Scientist: The target is dephospho-CoA kinase from Treponema: MILCVTGPMAAGKNAVCRILEERGFIALDADRQVHGAIEKAAPEIIKTFSKEANAQNITLTDKNERINRRELGRLLFTSKDLLAKQERIVYPVIIEETKRFIQKQQEQKKEADIILNATVLYKTPELLRLCKYIIYVDAPKITRIVRALKRDRMPLRQILSRFATQKGLFSEYKKTGVPIIKITNAGSEKKLKSAIKSLSILQ

The starting nanobody, numbered sequentially rather than by an antibody scheme, is: QVQLQESGGGLVQAGGSLRLSCAVSGISVDFASMYWYRQAPGKQRELVAIIGLFGTLIYADSAKGRFTISRDNTKNTVYLQMDNLKPEDTAVYYCNAYADYKDYWGQGTQVTVSS

Predicted structure:
Amino acid sequence: MILCVTGPMAAGKNAVCRILEERGFIALDADRQVHGAIEKAAPEIIKTFSKEANAQNITLTDKNERINRRELGRLLFTSKDLLAKQERIVYPVIIEETKRFIQKQQEQKKEADIILNATVLYKTPELLRLCKYIIYVDAPKITRIVRALKRDRMPLRQILSRFATQKGLFSEYKKTGVPIIKITNAGSEKKLKSAIKSLSILQ
Amino acid sequence: QVQLQESGGGLVQAGGSLRLSCAVSGISVDFASMYWYRQAPGKQRELVAIIGLFGTLIYADSAKGRFTISRDNTKNTVYLQMDNLKPEDTAVYYCNAYADYKDYWGQGTQVTVSS
């Protein structure tokens, strides 16, 4: 079966994925893979955005003629329309390559158990429809702040900015109609393991 | 640029041991799941072992109890320890990763087990 594992920053998605991996699931961290999608789509990105980038004095490529993601981000931040264009270019690549990953696992095991570990999988409905369930990992806001400060050594200003960006994340997943299982990761790893082990979907 | 380079293959007598290495560059070895495959002459490439994204070890039935996959983050290297080798283990062994939405393969290392 294919699961979407998602949740806000510092909620503990990776801990849930590790526990599921121990039960025979194979995980793809889709958030880490986005660089590859941008690289594959680079010619179309450059073609689509060069005129607007030049008008704003933004250089889309670095010294190796690869997409400069920071500069692309600066351009896309200025316009919802530009962001929508970029998404129409990049999401087809993400969909195709994620399906190849799924096929790779299914060729090795007939009913492969797969995790798609992603923050914004709701933006690719075609992939989300392949998932039998969404595992939404959450934790109290104060717990998440402490984790981000201590483990990620992230400045508090950046933490609060990312929390604001992720406001309504659960709501976006509810709109998809895929069944959601909410897991609160506020306690020990032992308690988290017990909660996951008791899930009826894993029986 | 991601590159995988296998080493440690060779000729060994049945019952012997070999340790294969996969040197990884361009990504960390814990960035994605890492795979060992093998292909014997005239046969299809088959899975041997996986080290999962979070460190879980998964083995094909032919490898269970004899082979051990591991990784060393300091050396950015994946290993396949092969013990109690049999002539049926004779194959080219390939390191593989799916990273940055690309399927990366090494060139392979030959393992030959004599009877």

Colleague: The structures and binding effects here are all model predictions, so experiments might show something different.

Scientist: Suppose we make K102R in the binder's CDR3, where the lysine only grazes target E39 and K40. Is that an upgrade for binding?

Colleague: Yes, a predicted upgrade, so this variant becomes the parent, the design that further replacements build on. The arginine keeps the positive charge and just brushes target K40. So faint a contact doesn't explain the gain.

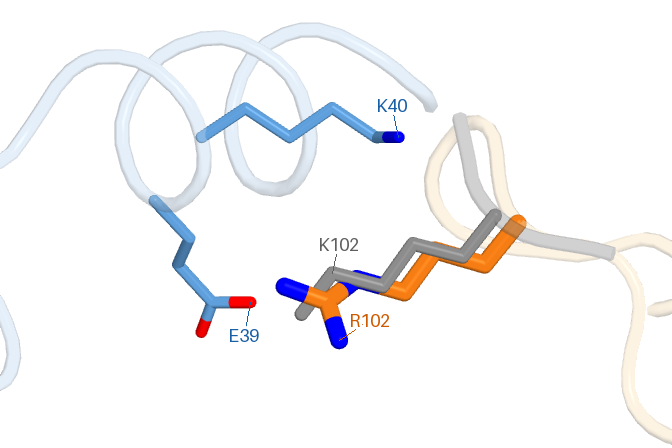
Binder K102R beside target E39 and K40, with the old side chain gray, the new one orange and target residues blue. These views use one predicted model apiece and draw its polar contacts as dashes; some don't hold up in repeat predictions, and the text doesn't count them.

Scientist: Binder I50, in CDR2, makes light contact with target I26. If we introduce I50P, should we expect improvement?

Colleague: No, expect a steep decline. The variant has no reliably predicted position on the target. Proline restricts the backbone and lacks an amide hydrogen, so it may distort the strand supporting CDR2.

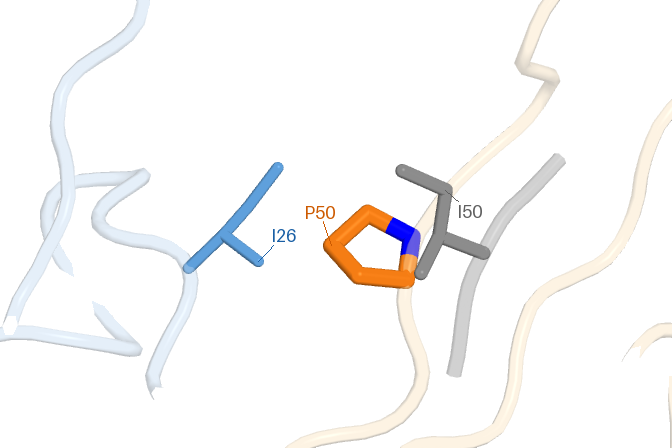
Binder I50P with target I26.

Scientist: In CDR3, binder Y98 rests against target L28 and F101. After Y98I, does the binder attach better?

Colleague: No, it is predicted to attach far less well. Isoleucine keeps target F101 but loses L28, and the binder shifts. CDR2 gains contacts with target A27, N117 and R18, while binder Y35 loses target K104 and Q105, and binder Y37 loses its hydrogen bond to K104. The tyrosine's long, flat ring probably helps seat the whole binder.

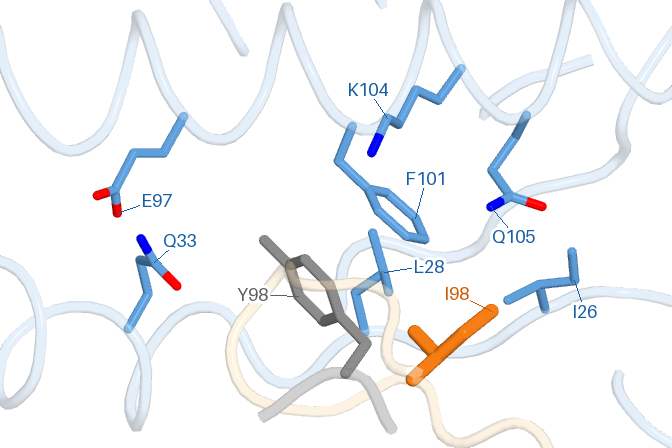
Binder Y98I among target I26, L28, Q33, E97, F101, K104 and Q105.

Scientist: Binder S28, in CDR1, has no lasting contact with the target. Is the effect of S28T on affinity positive, negative or null?

Colleague: Positive, as computed, and T28 joins R102 in the parent. Threonine makes no lasting contact either, but binder D30 gains a backbone hydrogen bond to target R32, and binder I58 leaves target I26. The branched side chain might adjust the loop's shape, though the contacts give no direct explanation.

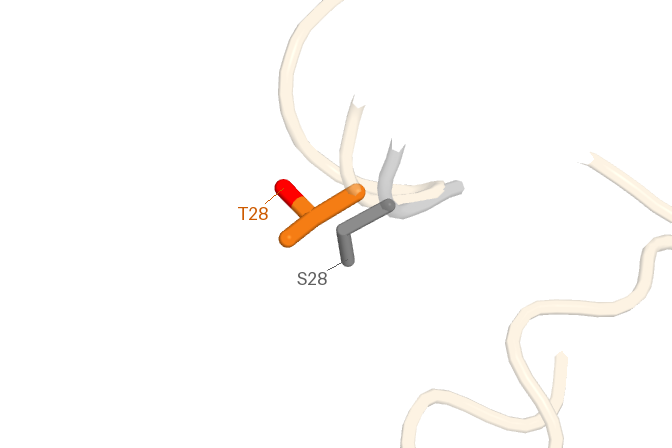
Binder S28T, with no target residue near enough to draw.

Scientist: Binder Y98 lies on target L28 and F101 and hydrogen-bonds to the backbone of E97. Does Y98R leave the target bound more firmly than the parent does?

Colleague: No, far less firmly in the prediction, with no dependable binding arrangement. Arginine has length, but brings charge to a hydrophobic patch. Together with the isoleucine result, this suggests that the site favors an aromatic ring, and that neither reach nor hydrophobicity alone is enough.

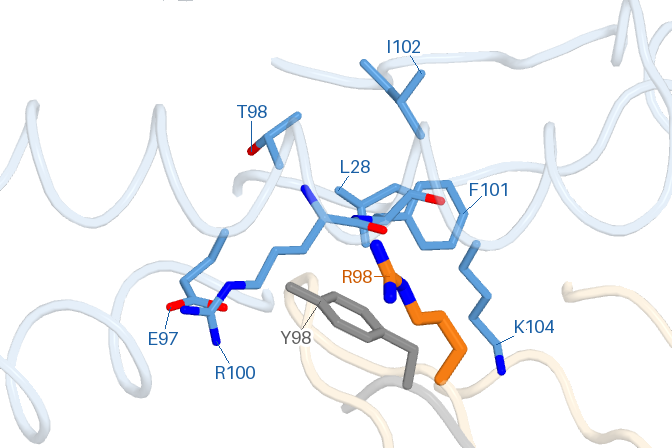
Binder Y98R, laid onto the parent's pose, with target L28, E97, T98, R100, F101, I102 and K104.

Scientist: Binder Y101, in CDR3, nestles among target Q33, A37, I94, E97 and T98. It hydrogen-bonds to T98, and through its backbone to target Q33 and K40. Would swapping in Y101N be an upgrade?

Colleague: No, a large predicted downgrade, and the binder's placement becomes uncertain. Asparagine can form hydrogen bonds, but it is probably too short and polar to fill the space the ring occupies between the target's helices.

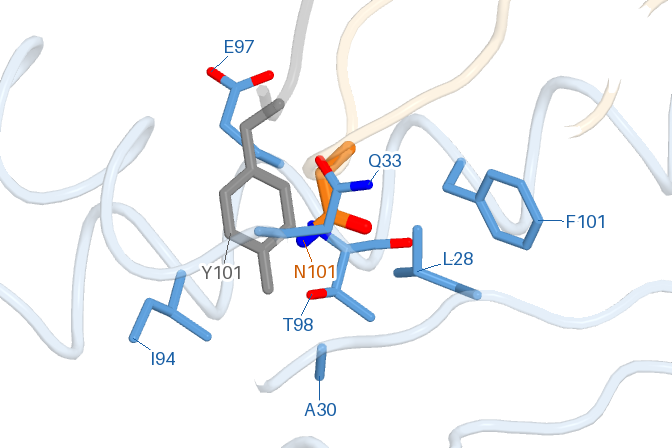
Binder Y101N, laid onto the parent's pose, with target L28, A30, Q33, I94, E97, T98 and F101.

Scientist: In CDR2, binder T56 leans on target E21 and hydrogen-bonds to it through both backbone and side chain. Should we expect T56D to improve the binder?

Colleague: No, expect a severe decline, with no convincing docked structure. The likely trouble is repulsion: aspartate puts a negative charge beside target E21, the glutamate that this loop's backbone grips.

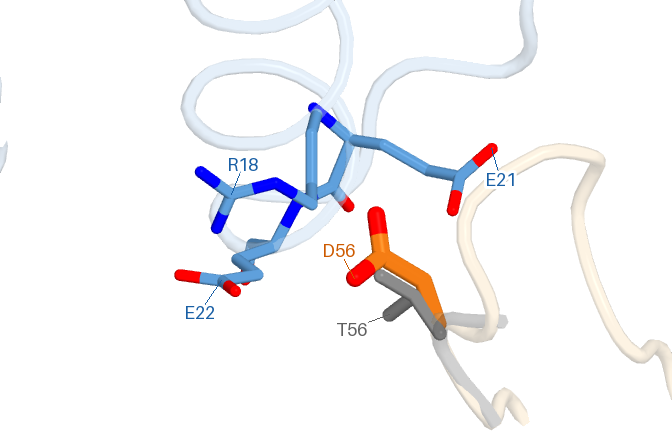
Binder T56D, laid onto the parent's pose, near target R18, E21 and E22.

Scientist: Binder D103, in CDR3, forms a salt bridge with target K104. Does the binder attach better after D103H?

Colleague: No, its modelled attachment is much weaker. Histidine makes no stable contact, and the binder moves. Binder Y35 loses target K104 and Q105, and binder F31 loses a backbone hydrogen bond to target R32. A mostly neutral histidine presumably cannot replace the charge pairing that steadies this edge of the interface.

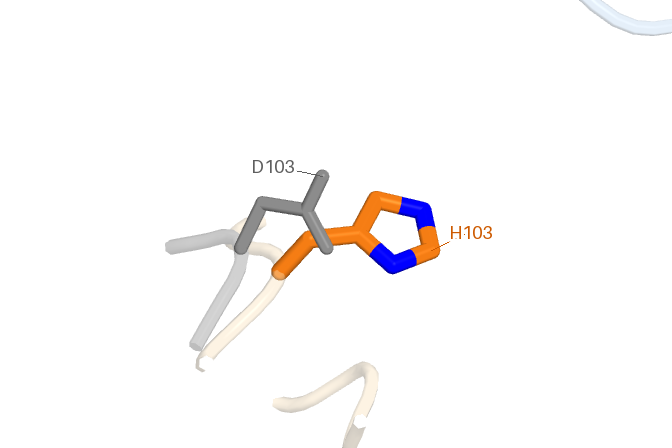
Binder D103H, with the parent laid onto the variant's pose and no target residue near enough to draw.

Scientist: Binder F54, in CDR2, lies along target N14, C17, R18 and E21, with a backbone hydrogen bond to E21. Is F54V positive, negative or null for affinity?

Colleague: Strongly negative in the prediction, and no trustworthy binding position emerges. Valine is hydrophobic too, but probably too small to cover the stretch of helix that the phenyl ring spans.

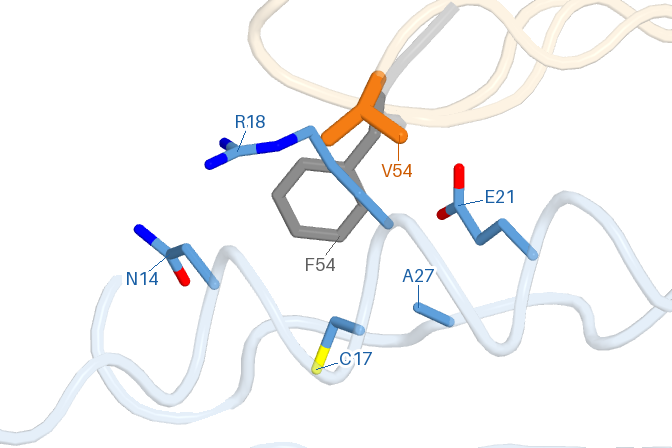
Binder F54V with target N14, C17, R18, E21 and A27.

Scientist: Nearby, binder G52 only skims target E21. Does G52Y hold the target more firmly than the parent?

Colleague: No, the computed hold is far weaker. Tyrosine does press against target E21, and binder F54 reaches target A27. However, binder F31 loses its backbone bond to target R32, and binder Y35 loses target K104 and Q105. The added bulk may buy local contact at the expense of the fit elsewhere.

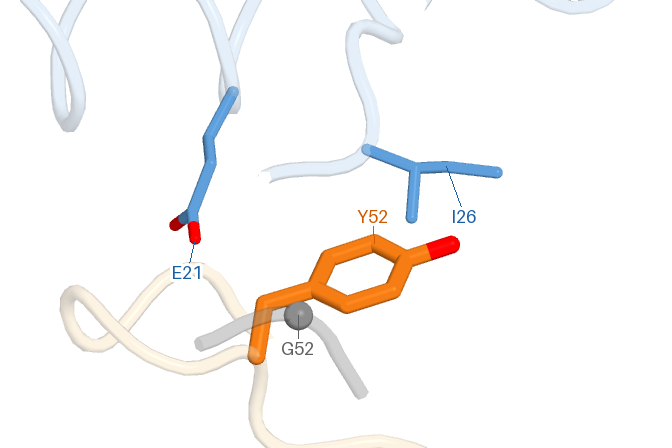
Binder G52Y beside target E21 and I26.

Scientist: In the current parent, binder R102 lies against target K40, bringing two positive charges close. Suppose we go back with R102K. Is that an upgrade?

Colleague: No, a predicted downgrade, so arginine stays. Lysine still touches target K40, and binder Y98 gains a hydrogen bond to target E97. The result agrees with the earlier preference for arginine, but again the contacts don't account for it.

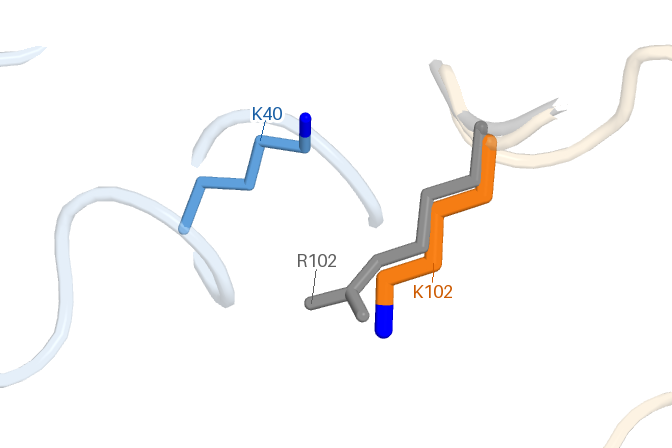
Binder R102K next to target K40.

Scientist: If we introduce D103S, replacing the binder aspartate that pairs with target K104, should we expect improvement?

Colleague: No, expect a large decline. The binder can't be placed with confidence. Serine is small and polar, yet fares badly as histidine does, which points to the missing negative charge more than to size.

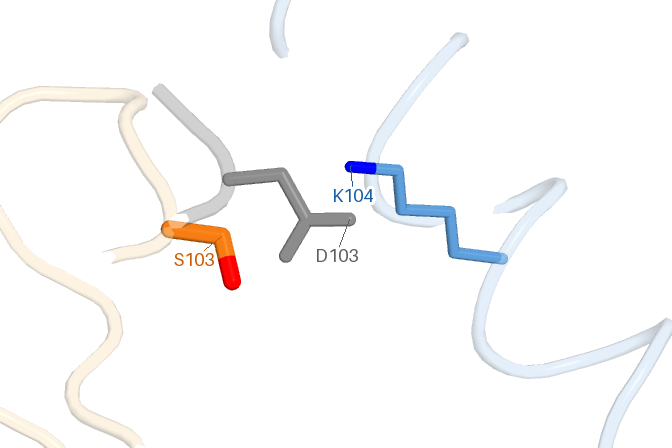
Binder D103S with target K104.

Scientist: What about T56M, replacing the binder threonine that touches and hydrogen-bonds to target E21? Does that attach better?

Colleague: No, it is predicted to attach less well. The binder docks differently, with methionine against target L72 and L76, away from the parent's site. A long hydrophobic side chain may suit that leucine patch better than the polar surroundings of target E21.

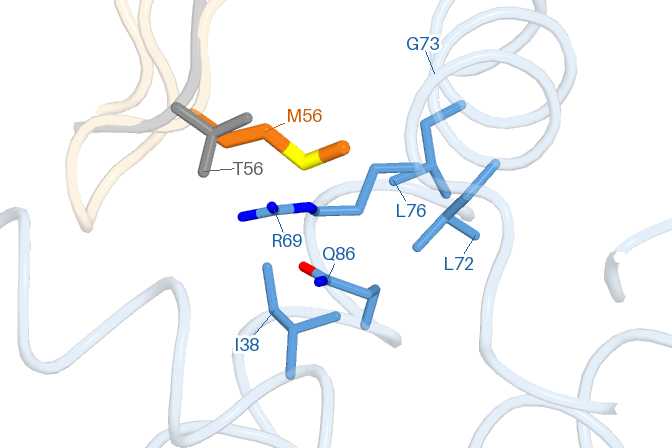
Binder T56M, with the parent laid onto the variant's pose, among target I38, R69, L72, G73, L76 and Q86.

Scientist: T56G removes that binder side chain altogether, including the hydroxyl that bonds to target E21. Is the effect positive, negative or null?

Colleague: Positive for predicted affinity, and G56 is carried forward with T28 and R102. Glycine keeps the backbone bond to target E21. Binder L53, F54 and I58 gain contacts with target D29, A27 and G24, respectively, although binder D30 and F31 lose their backbone bonds to target R32, and binder I50 leaves target I26. Glycine's small size and flexibility may let the loop settle closer, which aspartate and methionine would not offer.

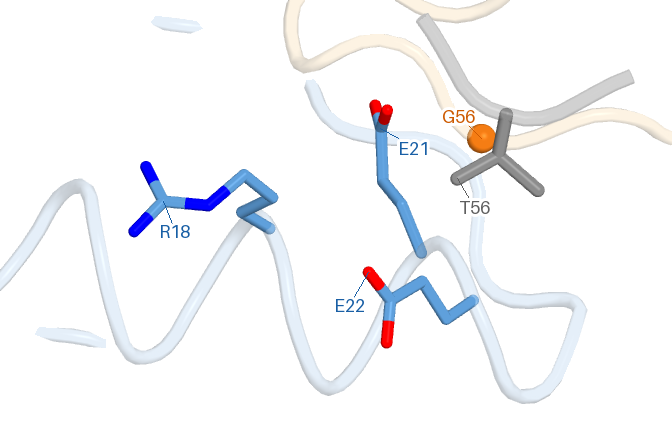
Binder T56G near target R18, E21 and E22.

Scientist: In this parent, binder D103 both rests on target K104 and forms the salt bridge. Does D103G leave the target more firmly bound?

Colleague: No, much less firmly, as modelled. Glycine has no persistent contact. Binder D30 and L53 pick up target R32, and binder F54 reaches target N117, but binder Y35 and Y37 both lose target K104, and Y35 also loses target Q105. All three replacements here remove the charge, which likely holds the lysine where those tyrosines can meet it.

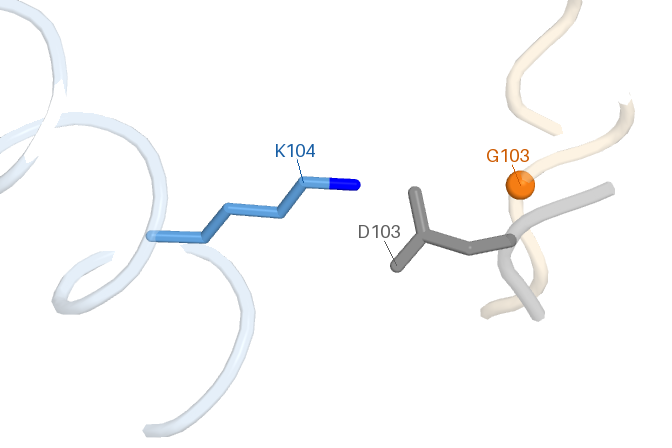
Binder D103G with target K104.

Scientist: Binder S33, in CDR1, is just within reach of target I26 and F101. Would S33V be an upgrade?

Colleague: No, more of a wash in the prediction, so the parent keeps serine. Valine fits against both target residues. Binder Y35 gains contact with target Q105, and binder Y98 bonds to the backbone of target E97. Meanwhile, binder I58 trades target G24 for I26, and binder Y37 no longer presses on target Q108. The gains and losses may simply cancel.

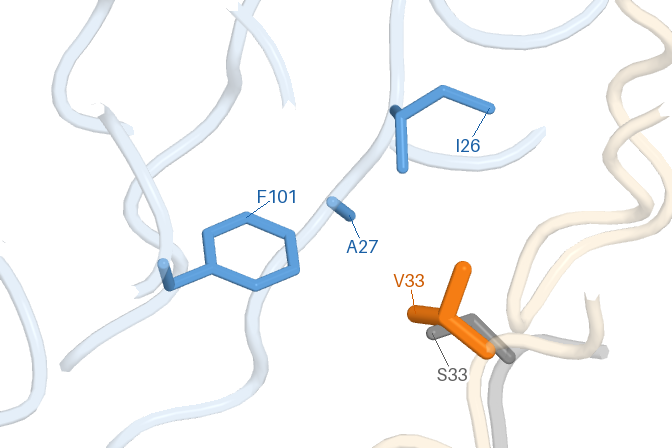
Binder S33V beside target I26, A27 and F101.

Scientist: Which design is best overall?

Colleague: The one carrying S28T, T56G and K102R. It is predicted to bind far better than the start, with a confidently modelled interface. Its sequence is: QVQLQESGGGLVQAGGSLRLSCAVSGITVDFASMYWYRQAPGKQRELVAIIGLFGGLIYADSAKGRFTISRDNTKNTVYLQMDNLKPEDTAVYYCNAYADYRDYWGQGTQVTVSS

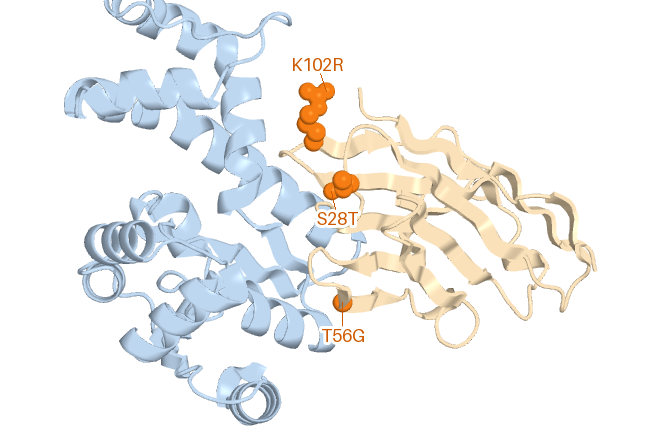
The whole final complex, with the target pale blue, the binder pale orange and the side chains that differ from the start as orange spheres.

Scientist: So what does this target want from a binder?

Colleague: The predictions favor large aromatic side chains as anchors: binder F54 along the target helix from N14 to E21, binder Y98 on target L28 and F101, and binder Y101 between the helices bearing target Q33 and T98. They also favor a negative charge at binder 103 to pair with target K104, which binder Y35, Y37 and N96 surround.

Around target E21, they favor a CDR2 loop that hydrogen-bonds through the backbone of binder residues 53 to 56, with glycine at 52 and 56. Binder T28 and R102 help for unclear reasons, while position 33 accepts serine or valine.

They argue against replacing the aromatic anchors with smaller or charged residues, removing the charge at binder 103, putting proline at 50, adding bulk at 52, or placing an acidic or long side chain at 56. New contacts alone are a poor guide: variants that gain them while binder Y35 loses target K104 and Q105 are all predicted to bind far worse.